Designing a minibinder against histidinol-phosphatase

The target is histidinol-phosphatase from Bacillota: METENIKTAADLKSFGEGSTIYLADYHIHPNYSIDADDYSIENYCEKALEIGLKEICFTTHFECDPQRAHLDWLVRCRGTLAPMTGNWLDSYFEEIVRAQDKYAPMGLKVKNGLEVGYDLGLEDAIARVLRYPFDFVIGSVHCVDHVAISSARESHNYFPGKQLTDVVRKYFTTLLEGVKTGLFDVVGHMDLYRRHGLKFFGTDVENAHEGLVEPVLEEMAKRNIGMEINTSSLKHGQNEFYPGKKILLLAKEFGVSVYTTGSDSHRISELGRGIKEAVLLLEDMGLKVSTFERRCSSIIE

The starting binder has 74 residues: MTEEEKLAIGKDLFKEVNKIIKSGNDKKKLSKLFASFAKNLSPDDFYDVMEYYLEMRIKANPDLSKEAIGYDER

In silico complex, binder last:
């Protein structure tokens, strides 16, 4: 993505005039995610219509690491807290089906998805919940040494005294094993360690992937597992998406052919942020954005 | 394992968590406690025990996600 100013009106006109660009946001946390604001699936659907998105996919959190059970084994369901282990997915699917029926006549496609936190050894627990008929499943590495590196608070207590190479090696080792499971449709925010690692390790985070990411990209290409372009970096004051352009170029070279764009919205004001820019970046590279239905990708033409 | 046995283990876990919270809320001690219970149970039994535990935790503090767990945006 260009990390600079929004292009001029002439540039926008020449690229995609008015509503001719099909914009889809494939990473959204409704109020089922306890780290998200209390906005419902319907609230997000109304916002999507307002800002001109054509398609959205909800991807609420699923967490199942026993060493983190005291931290993140909770969801919000029907306005109250509930266990991650309970039957909240029944309510989640029911609510999304209602939204699909309500908003399809209004020109909005609504998809049913999940963002799964992957760590070593969680395959069986994850496979059980994936028996639900999701359209789309993100596999994300949020933790190193069972510490959420996505979290400012947790990373502040973890990164001091660590060697960047050790952290990133563990990150990509975990991600490679996740890709090998075949459980996921795309890898989420592939270089997430950049989010809070920049403060502690400096710009070395920008090249920390070298020699570590390539086996992961190779395995993704073999398995037809895609890459998410995650725009939440803009919220954190970072000029490149997750992953940054270096990894994105490598993904193209390795033959990764499925790409989605997602805001990782946790507040309703974040919906759709950066999606147009992510689409433009992919198009500049000769890559096309995909959408999903029942775990099967289709290219947006 | 019977549902009565799973509930009893969930109650024990709830009591142990309360002790750790009261003594300073040491997150590393909490992680080790849950890992220990997970290690000593089958995955399915641990999952069922956790549901009993979490229901008790939620009942005790309905605002748990906002106050007690230290969770922030991921």
């Amino acid at each position: 993505m260009e990390t600079e100013n929004i292009k001029t009106a002439a540039d926008l006109k020449s690229f995609g005039e008015g509503s001719t660009i099909y914009l889809a946001d494939y990473h959204i946390h409704p109020n089922y995610s306890i780290d998200a604001d209390d906005y419902s699936i319907e609230n997000y659907c109304e916002k999507a219509l307002e800002i001109g998105l054509k398609e959205i996919c909800f991807t609420t959190h699923f967490e199942c690491d026993p060493q983190r059970a005291h931290l993140d084994w909770l969801v919000r369901c029907r306005g109250t807290l509930a266990p991650m282990t309970g039957n909240w997915l029944d309510s989640y699917f029911e609510e999304i089906v209602r939204a699909q029926d309500k908003y399809a006549p209004m020109g909005l496609k609504v998809k049913n998805g999940l963002e799964v936190g992957y760590d070593l050894g969680l395959e069986d627990a994850i496979a059980r919940v994936l028996r639900y008929p999701f359209d789309f499943v993100i596999g994300s590495v949020h933790c190193v040494d069972h510490v959420a590196i996505s979290s400012a608070r947790e990373s502040h207590n973890y990164f001091p005294g660590k060697q960047l190479t050790d952290v990133v090696r563990k990150y990509f080792t975990t991600l490679l094993e996740g890709v090998k499971t075949g459980l996921f449709d795309v890898v989420g925010h592939m270089d997430l360690y950049r989010r809070h690692g920049l403060k502690f390790f400096g710009t070395d985070v920008e090249n920390a992937h070298e020699g570590l990411v390539e086996p992961v990209l190779e395995e993704m290409a073999k398995r037809n597992i895609g890459m998410e372009i995650n725009t939440s970096s803009l919220k954190h004051g970072q000029n490149e998406f997750y992953p940054g352009k270096k990894i994105l170029l490598l993904a193209k070279e390795f033959g990764v052919s499925v790409y989605t764009t997602g805001s990782d919205s946790h507040r309703i004001s974040e919906l759709g942020r950066g999606i147009k820019e992510a689409v433009l970046l992919l198009e500049d590279m000769g890559l096309k954005v995909s959408t999903f239905e029942r775990r099967c990708s289709s290219i947006i033409e | 394992m019977t549902e009565e046995e799973k509930l009893a283990i969930g109650k024990d876990l709830f009591k142990e968590v309360n002790k750790i919270i009261k003594s300073g809320n040491d997150k590393k001690k909490l992680s080790k406690l849950f890992a220990s219970f997970a290690k000593n149970l089958s995955p399915d039994d641990f999952y069922d025990v956790m549901e009993y535990y979490l229901e008790m935790r939620i009942k005790a503090n309905p605002d748990l996600s906002k106050e007690a767990i230290g969770y922030d945006e991921r």

The site includes the target's Pro66 to Leu74 and Leu81 to Thr85, which face binder helices 2 and 3, and a more polar region around its Asp35, His61 and Glu63, which meets the binder's tail. All structures and binding effects here are predictions from modelled interfaces, not measurements. Each step swaps binder residues in the best design so far, called the reference.

Q: What are Ser31 to Thr and Asn61 to Pro likely to do to binding?

A: Likely diminish it. Ser31, in helix 2, hydrogen-bonds to the backbone of target Gln67, whereas Thr only grazes Gln67 and His70. Position 61 has no steady contact either way. The lost bond may matter, but so may proline's stiffening of the loop.

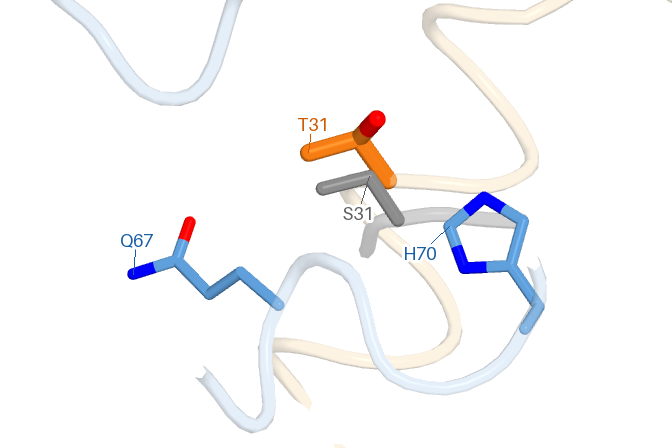
Ser31 to Thr near Gln67 and His70, with the old side chain gray, the new one orange and target residues blue. In every panel, a dashed line is a polar contact in that particular model; the discussion ignores those that don't recur across predictions.

Q: What's the predicted binding outcome of Phe34 to Trp, Phe46 to Tyr and Glu73 to Met?

A: A large reduction, with no reliable pose. In the reference, Phe34 rests on target Ala69 and His70, Phe46 rests on Pro66 and Trp73, and Glu73 forms a salt bridge with target Lys235. Larger rings may not fit, and Met cannot pair with a charge, but these effects cannot be separated.

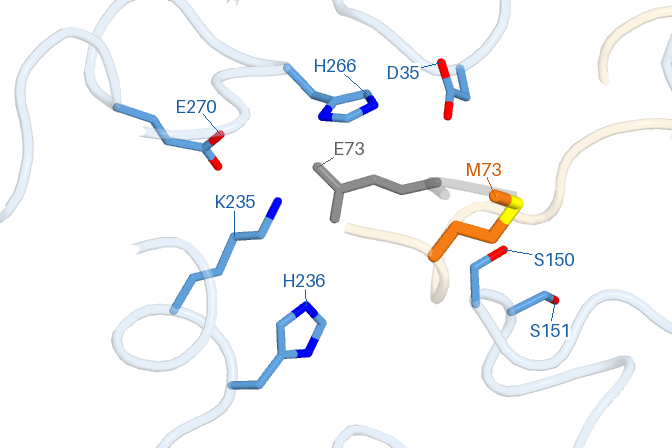
Glu73 to Met, with target Lys235, His266 and Glu270.

Q: Is the Met50 to Lys variant predicted to strengthen or weaken binding?

A: Predicted to weaken it greatly, leaving no trustworthy pose. Met50, in helix 3, lies against target Ala69 and Trp73. Lys is similarly long and flexible, so the likely problem is a charge in a nonpolar contact.

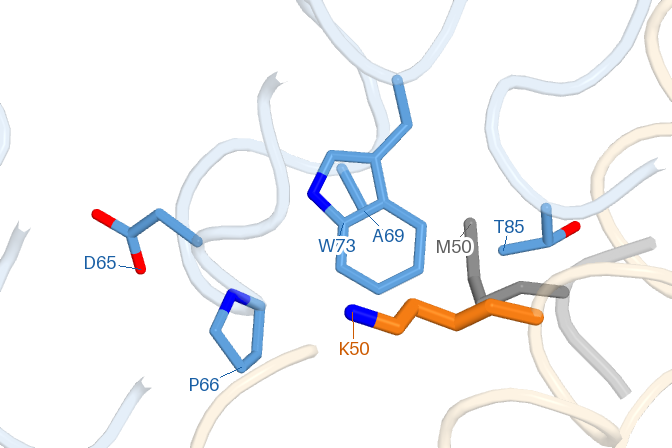
Met50 to Lys, with target Ala69 and Trp73.

Q: Is Leu30 to Phe with Glu73 to Leu expected to be neutral for binding?

A: No, it's predicted to be detrimental. Phe30 keeps the contact with target His70. Leu73 gives up the salt bridge to target Lys235 and the contact with His266, while binder Asp72 loses its hydrogen bonds to target Ser151 and Arg153. A loosened tail is a plausible cause.

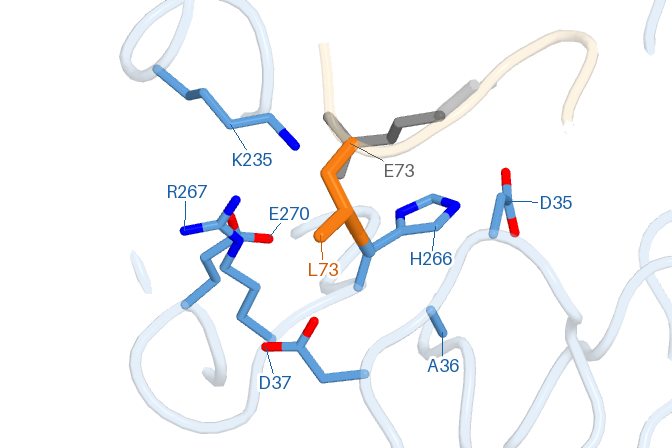
Glu73 to Leu, with target Asp35, Lys235 and His266.

Q: Would Arg74 to Tyr make this a weaker binder in the model?

A: Not weaker; predicted to be stronger, in fact. The terminal Arg forms a salt bridge with target Glu63. Tyr gives that up but still lies against the target's His61 and Glu63, adds His142 and Ala148, and hydrogen-bonds to its Arg68 and Asp72. A ring with a polar tip seems to suit this histidine-lined pocket. This design becomes the reference.

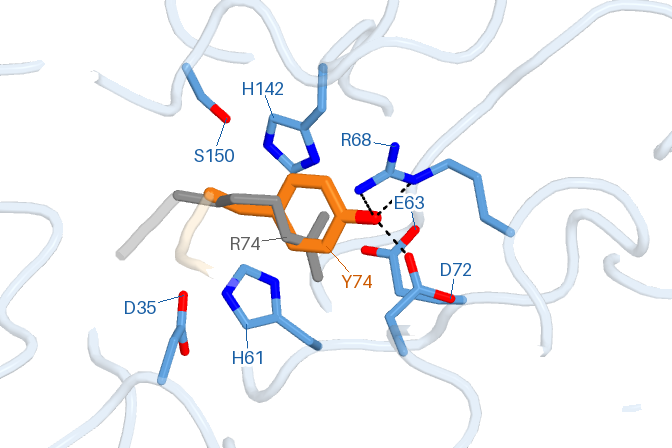
Arg74 to Tyr among target His61, Glu63, Arg68, Asp72 and His142.

Q: What are Glu51 to Lys and Lys66 to Pro likely to do to binding?

A: Likely little. Glu51 touches target Pro83 and Thr85; Lys51 touches Gly86 and bonds to Thr85 through its backbone. Position 66 trades target Asp35 for Ile34. These look like even exchanges, and neither swap is kept.

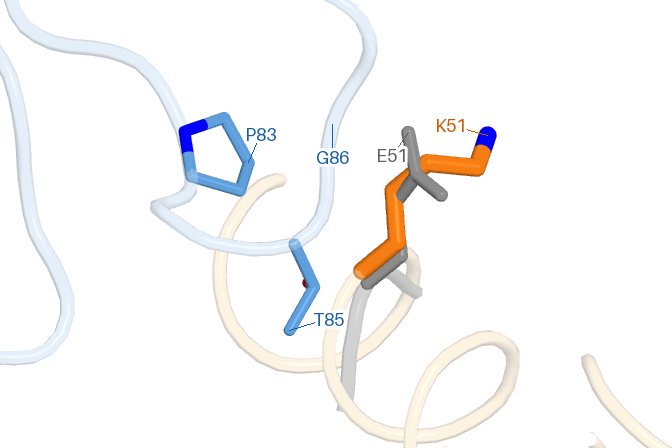
Glu51 to Lys beside target Pro83, Thr85 and Gly86.

Q: What's the predicted binding outcome of Lys27 to Met and Ile58 to Asp?

A: A steep reduction, and the model cannot place the binder confidently. Lys27 only brushes the target, whereas Ile58 sits against the target's Leu74, Leu81, Ala82 and Pro83. A carboxylate in that greasy patch is the likelier cause, though it is not tested alone.

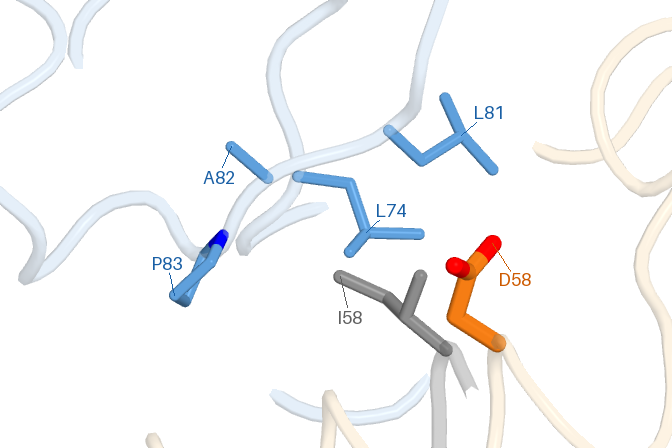
Ile58 to Asp, with target Leu74, Leu81, Ala82 and Pro83.

Q: Is the variant with Glu51 to Ser and Glu73 to Tyr predicted to strengthen or weaken binding?

A: Predicted to weaken it. Ser51 hydrogen-bonds to target Thr85 but no longer reaches Pro83. Tyr73 keeps a backbone bond to target Ser150 and adds contacts with the target's Asp35, Leu71 and Asp72, while binder Tyr71 loses Ile34 and Asp35. The new ring may simply displace its neighbour.

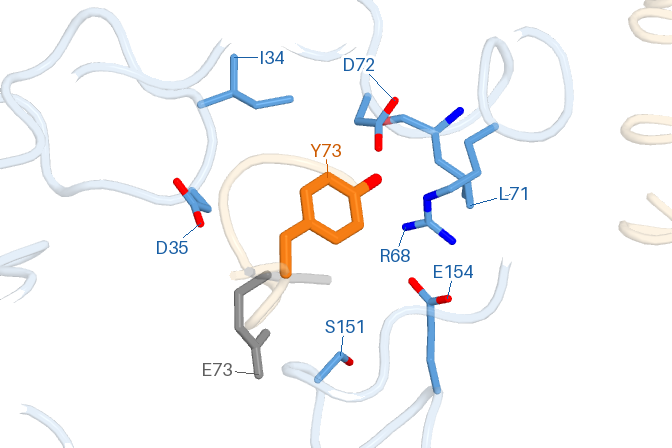
Glu73 to Tyr near target Asp35, Leu71 and Asp72.

Q: Is Glu51 to Ala with Glu55 to Lys expected to be neutral for binding?

A: No, it's predicted to be strongly detrimental. Ala51 hardly reaches target Pro83 and Thr85, though Lys55 leans on Pro83 more than Glu did. Binder Tyr71 also loses the target's Leu71 and Asp72. These modest shifts don't explain so large a drop.

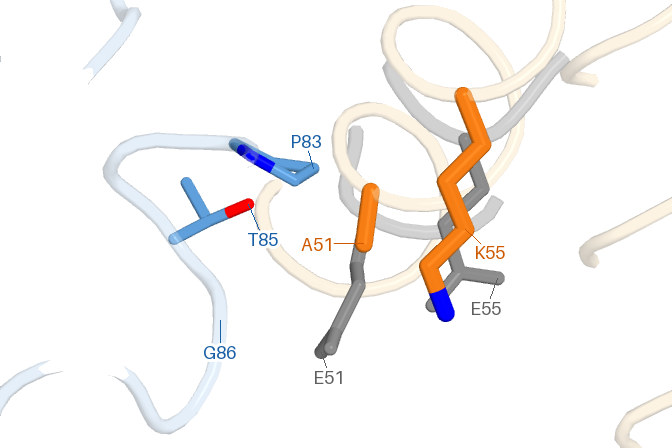
Glu51 to Ala and Glu55 to Lys near target Pro83 and Thr85.

Q: Would Glu55 to Thr and Ala68 to Thr make this a weaker binder in the model?

A: No, a stronger one is predicted. Position 55 only skims target Pro83 before and after. Ala68 has no steady contact, but Thr68 rests on target Leu71 and hydrogen-bonds to its backbone. Its methyl and hydroxyl may help secure the loop, although neither swap is isolated. Both enter the reference.

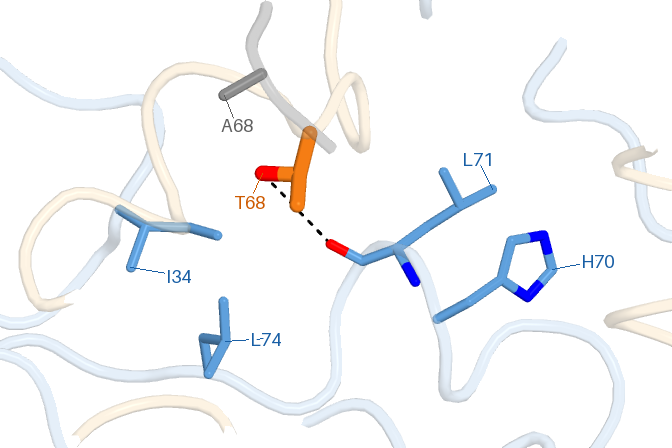
Ala68 to Thr near target Leu71, with the old binder laid onto the new pose.

Q: What are Glu51 to Phe, Glu73 to Val and Tyr74 to His likely to do to binding?

A: Likely diminish it. Phe51 adds target Gly86 to its contacts. His74 reaches target His61, His142 and Ser150, whereas Tyr74 only grazes Asp35 in this reference's pose. Val73, however, trades salt bridges with target Lys235 and Arg267 for a backbone bond to Arg195, which may outweigh those gains.

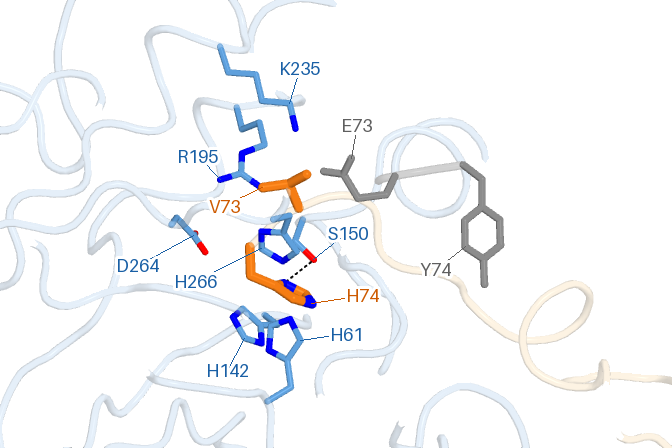
Tyr74 to His and Glu73 to Val near target His61, His142 and Lys235, with the old binder laid onto the new pose.

Q: What's the predicted binding outcome of Lys27 to Asn?

A: No meaningful shift. Both side chains make only slight contact with target His70, so the charge here seems to matter little. The reference keeps Lys.

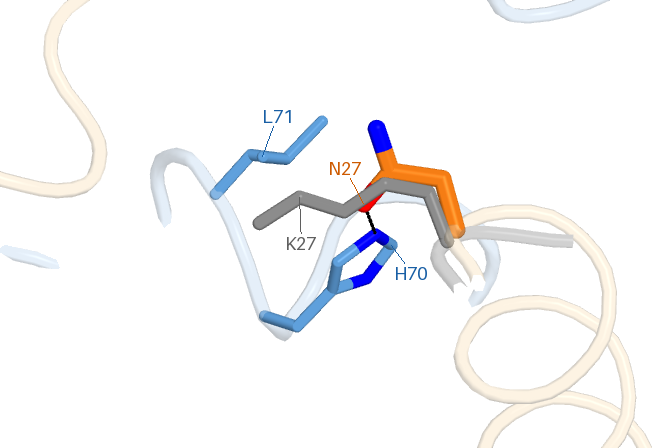
Lys27 to Asn near target His70 and Leu71.

Q: Is the variant with Phe34 to Leu, Met50 to Glu and Leu64 to Val predicted to strengthen or weaken binding?

A: Predicted to weaken it sharply, with no dependable pose. The original residues cover the target's Ala69 and His70, Trp73, and Leu74, respectively. Charge at 50 is again suspect, though the smaller side chains at 34 and 64 could also leave gaps.

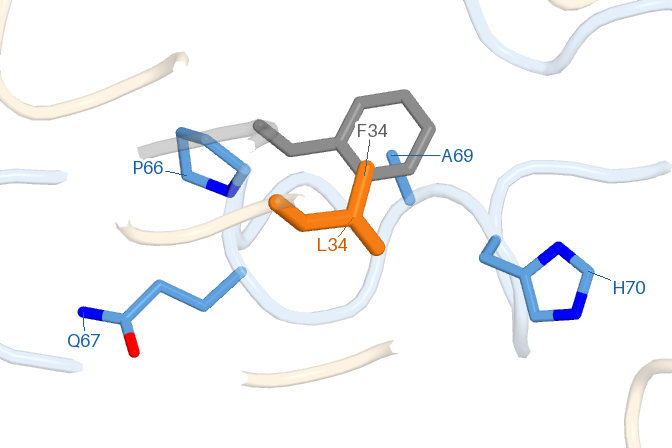
Phe34 to Leu, with target Ala69 and His70.

Q: Is Asp63 to Ser expected to be neutral for binding?

A: Yes, about neutral in the prediction. Asp63 just brushes target Leu81, and Ser makes no lasting contact. Nearby loop contacts reshuffle without apparent net benefit, and the swap is dropped.

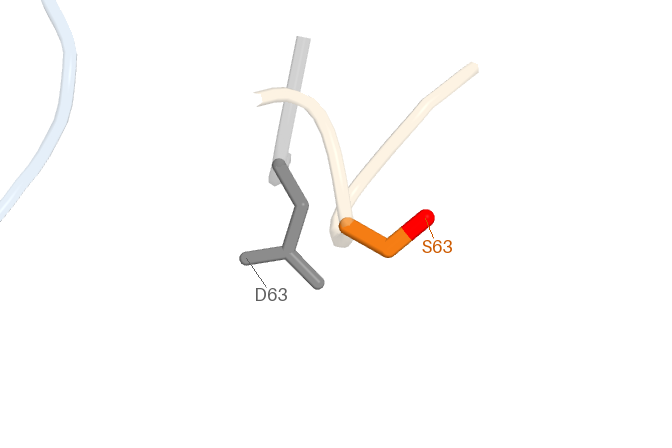
Asp63 to Ser, with no target residue close enough to draw.

Q: Would Met50 to Trp and Glu51 to Val make this a weaker binder in the model?

A: Yes, a far weaker one is predicted, and no convincing pose emerges. Met50 rests on target Trp73, and Glu51 on Pro83 and Thr85. Trp is largely nonpolar but may be too bulky here, and branched Val is poorly suited to a helix. Either could be responsible.

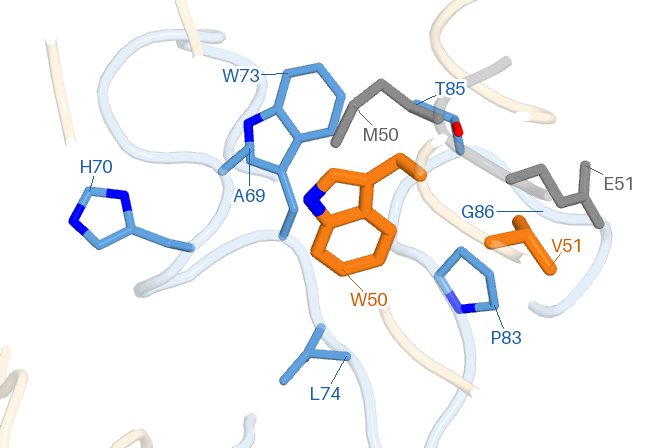
Met50 to Trp and Glu51 to Val, with target Trp73, Pro83 and Thr85.

Q: What are Tyr47 to Trp, Leu64 to Ile and Tyr71 to Leu likely to do to binding?

A: Likely enhance it. Trp47 keeps Tyr's contacts with target Trp73 and Thr85, extends to Phe62 and Cys64, and hydrogen-bonds to the Thr85 backbone. Ile64 touches target Leu81 as well as Leu74. Binder Tyr71 lies against target His61, Glu63 and His142; its replacement sits on Ile34 and Asp35, and Tyr74 occupies that pocket again. Broader packing may explain the gain, even though Thr68 loses its hydrogen bond. All three swaps enter the reference.

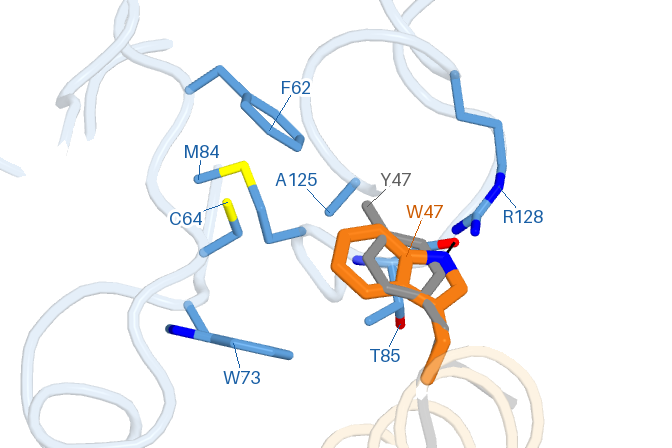
Tyr47 to Trp among target Phe62, Cys64, Trp73 and Thr85.

Q: What's the predicted binding outcome of Glu51 to Pro, Asn61 to Ser and Lys66 to Leu?

A: A large reduction. Pro51 still touches target Thr85 but may distort helix 3, and Ser61 only grazes target Leu81. Leu66 rests on target Ile34 and Asp35, giving up Lys's salt bridge to Asp37 and hydrogen bond to Asp35. Binder Ser31 also loses target Gln67, suggesting a disturbance beyond the swapped sites.

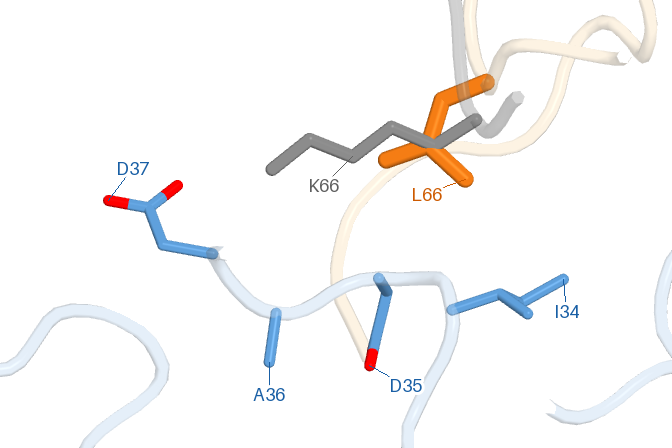
Lys66 to Leu beside target Ile34, Asp35 and Asp37.

The best design carries Tyr47 to Trp, Glu55 to Thr, Leu64 to Ile, Ala68 to Thr, Tyr71 to Leu and Arg74 to Tyr. It has a confidently modelled interface and is predicted to bind far better than the start.

Its sequence is: MTEEEKLAIGKDLFKEVNKIIKSGNDKKKLSKLFASFAKNLSPDDFWDVMEYYLTMRIKANPDISKETIGLDEY

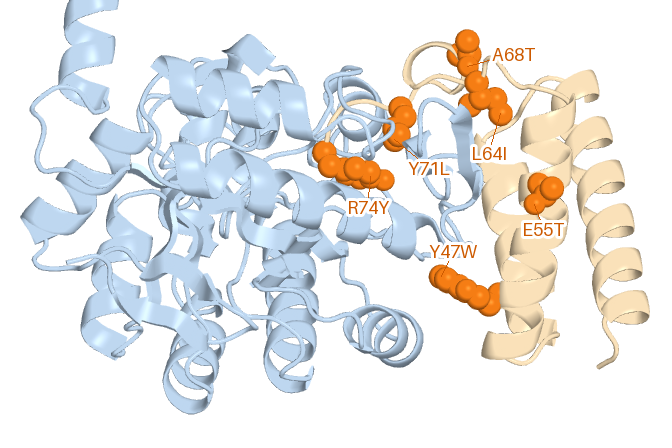
The final complex, with the target pale blue, the binder pale orange and the changed side chains as orange spheres.

Against this target, the predictions favor a nonpolar helical face: binder Phe34 on target Ala69 and His70, Phe46, Trp47, Met50 and Leu54 around target Trp73, and Ile58 and Ile64 by target Leu74 and Leu81. At the polar end, they favor a tyrosine at binder position 74 for the pocket by target His61 and His142, with binder Asp72, Glu73 and Lys66 pairing with target Arg153, Lys235 and Asp37. Binder positions 27 and 63 tolerate the polar swaps tried alone.

The clearest thing to avoid is charge at binder position 50. Variants with Asp at 58, a resized ring or Leu at 34, Trp at 50, Pro at 51 or an uncharged residue at 73 are also predicted to bind worse, though those swaps always come with others.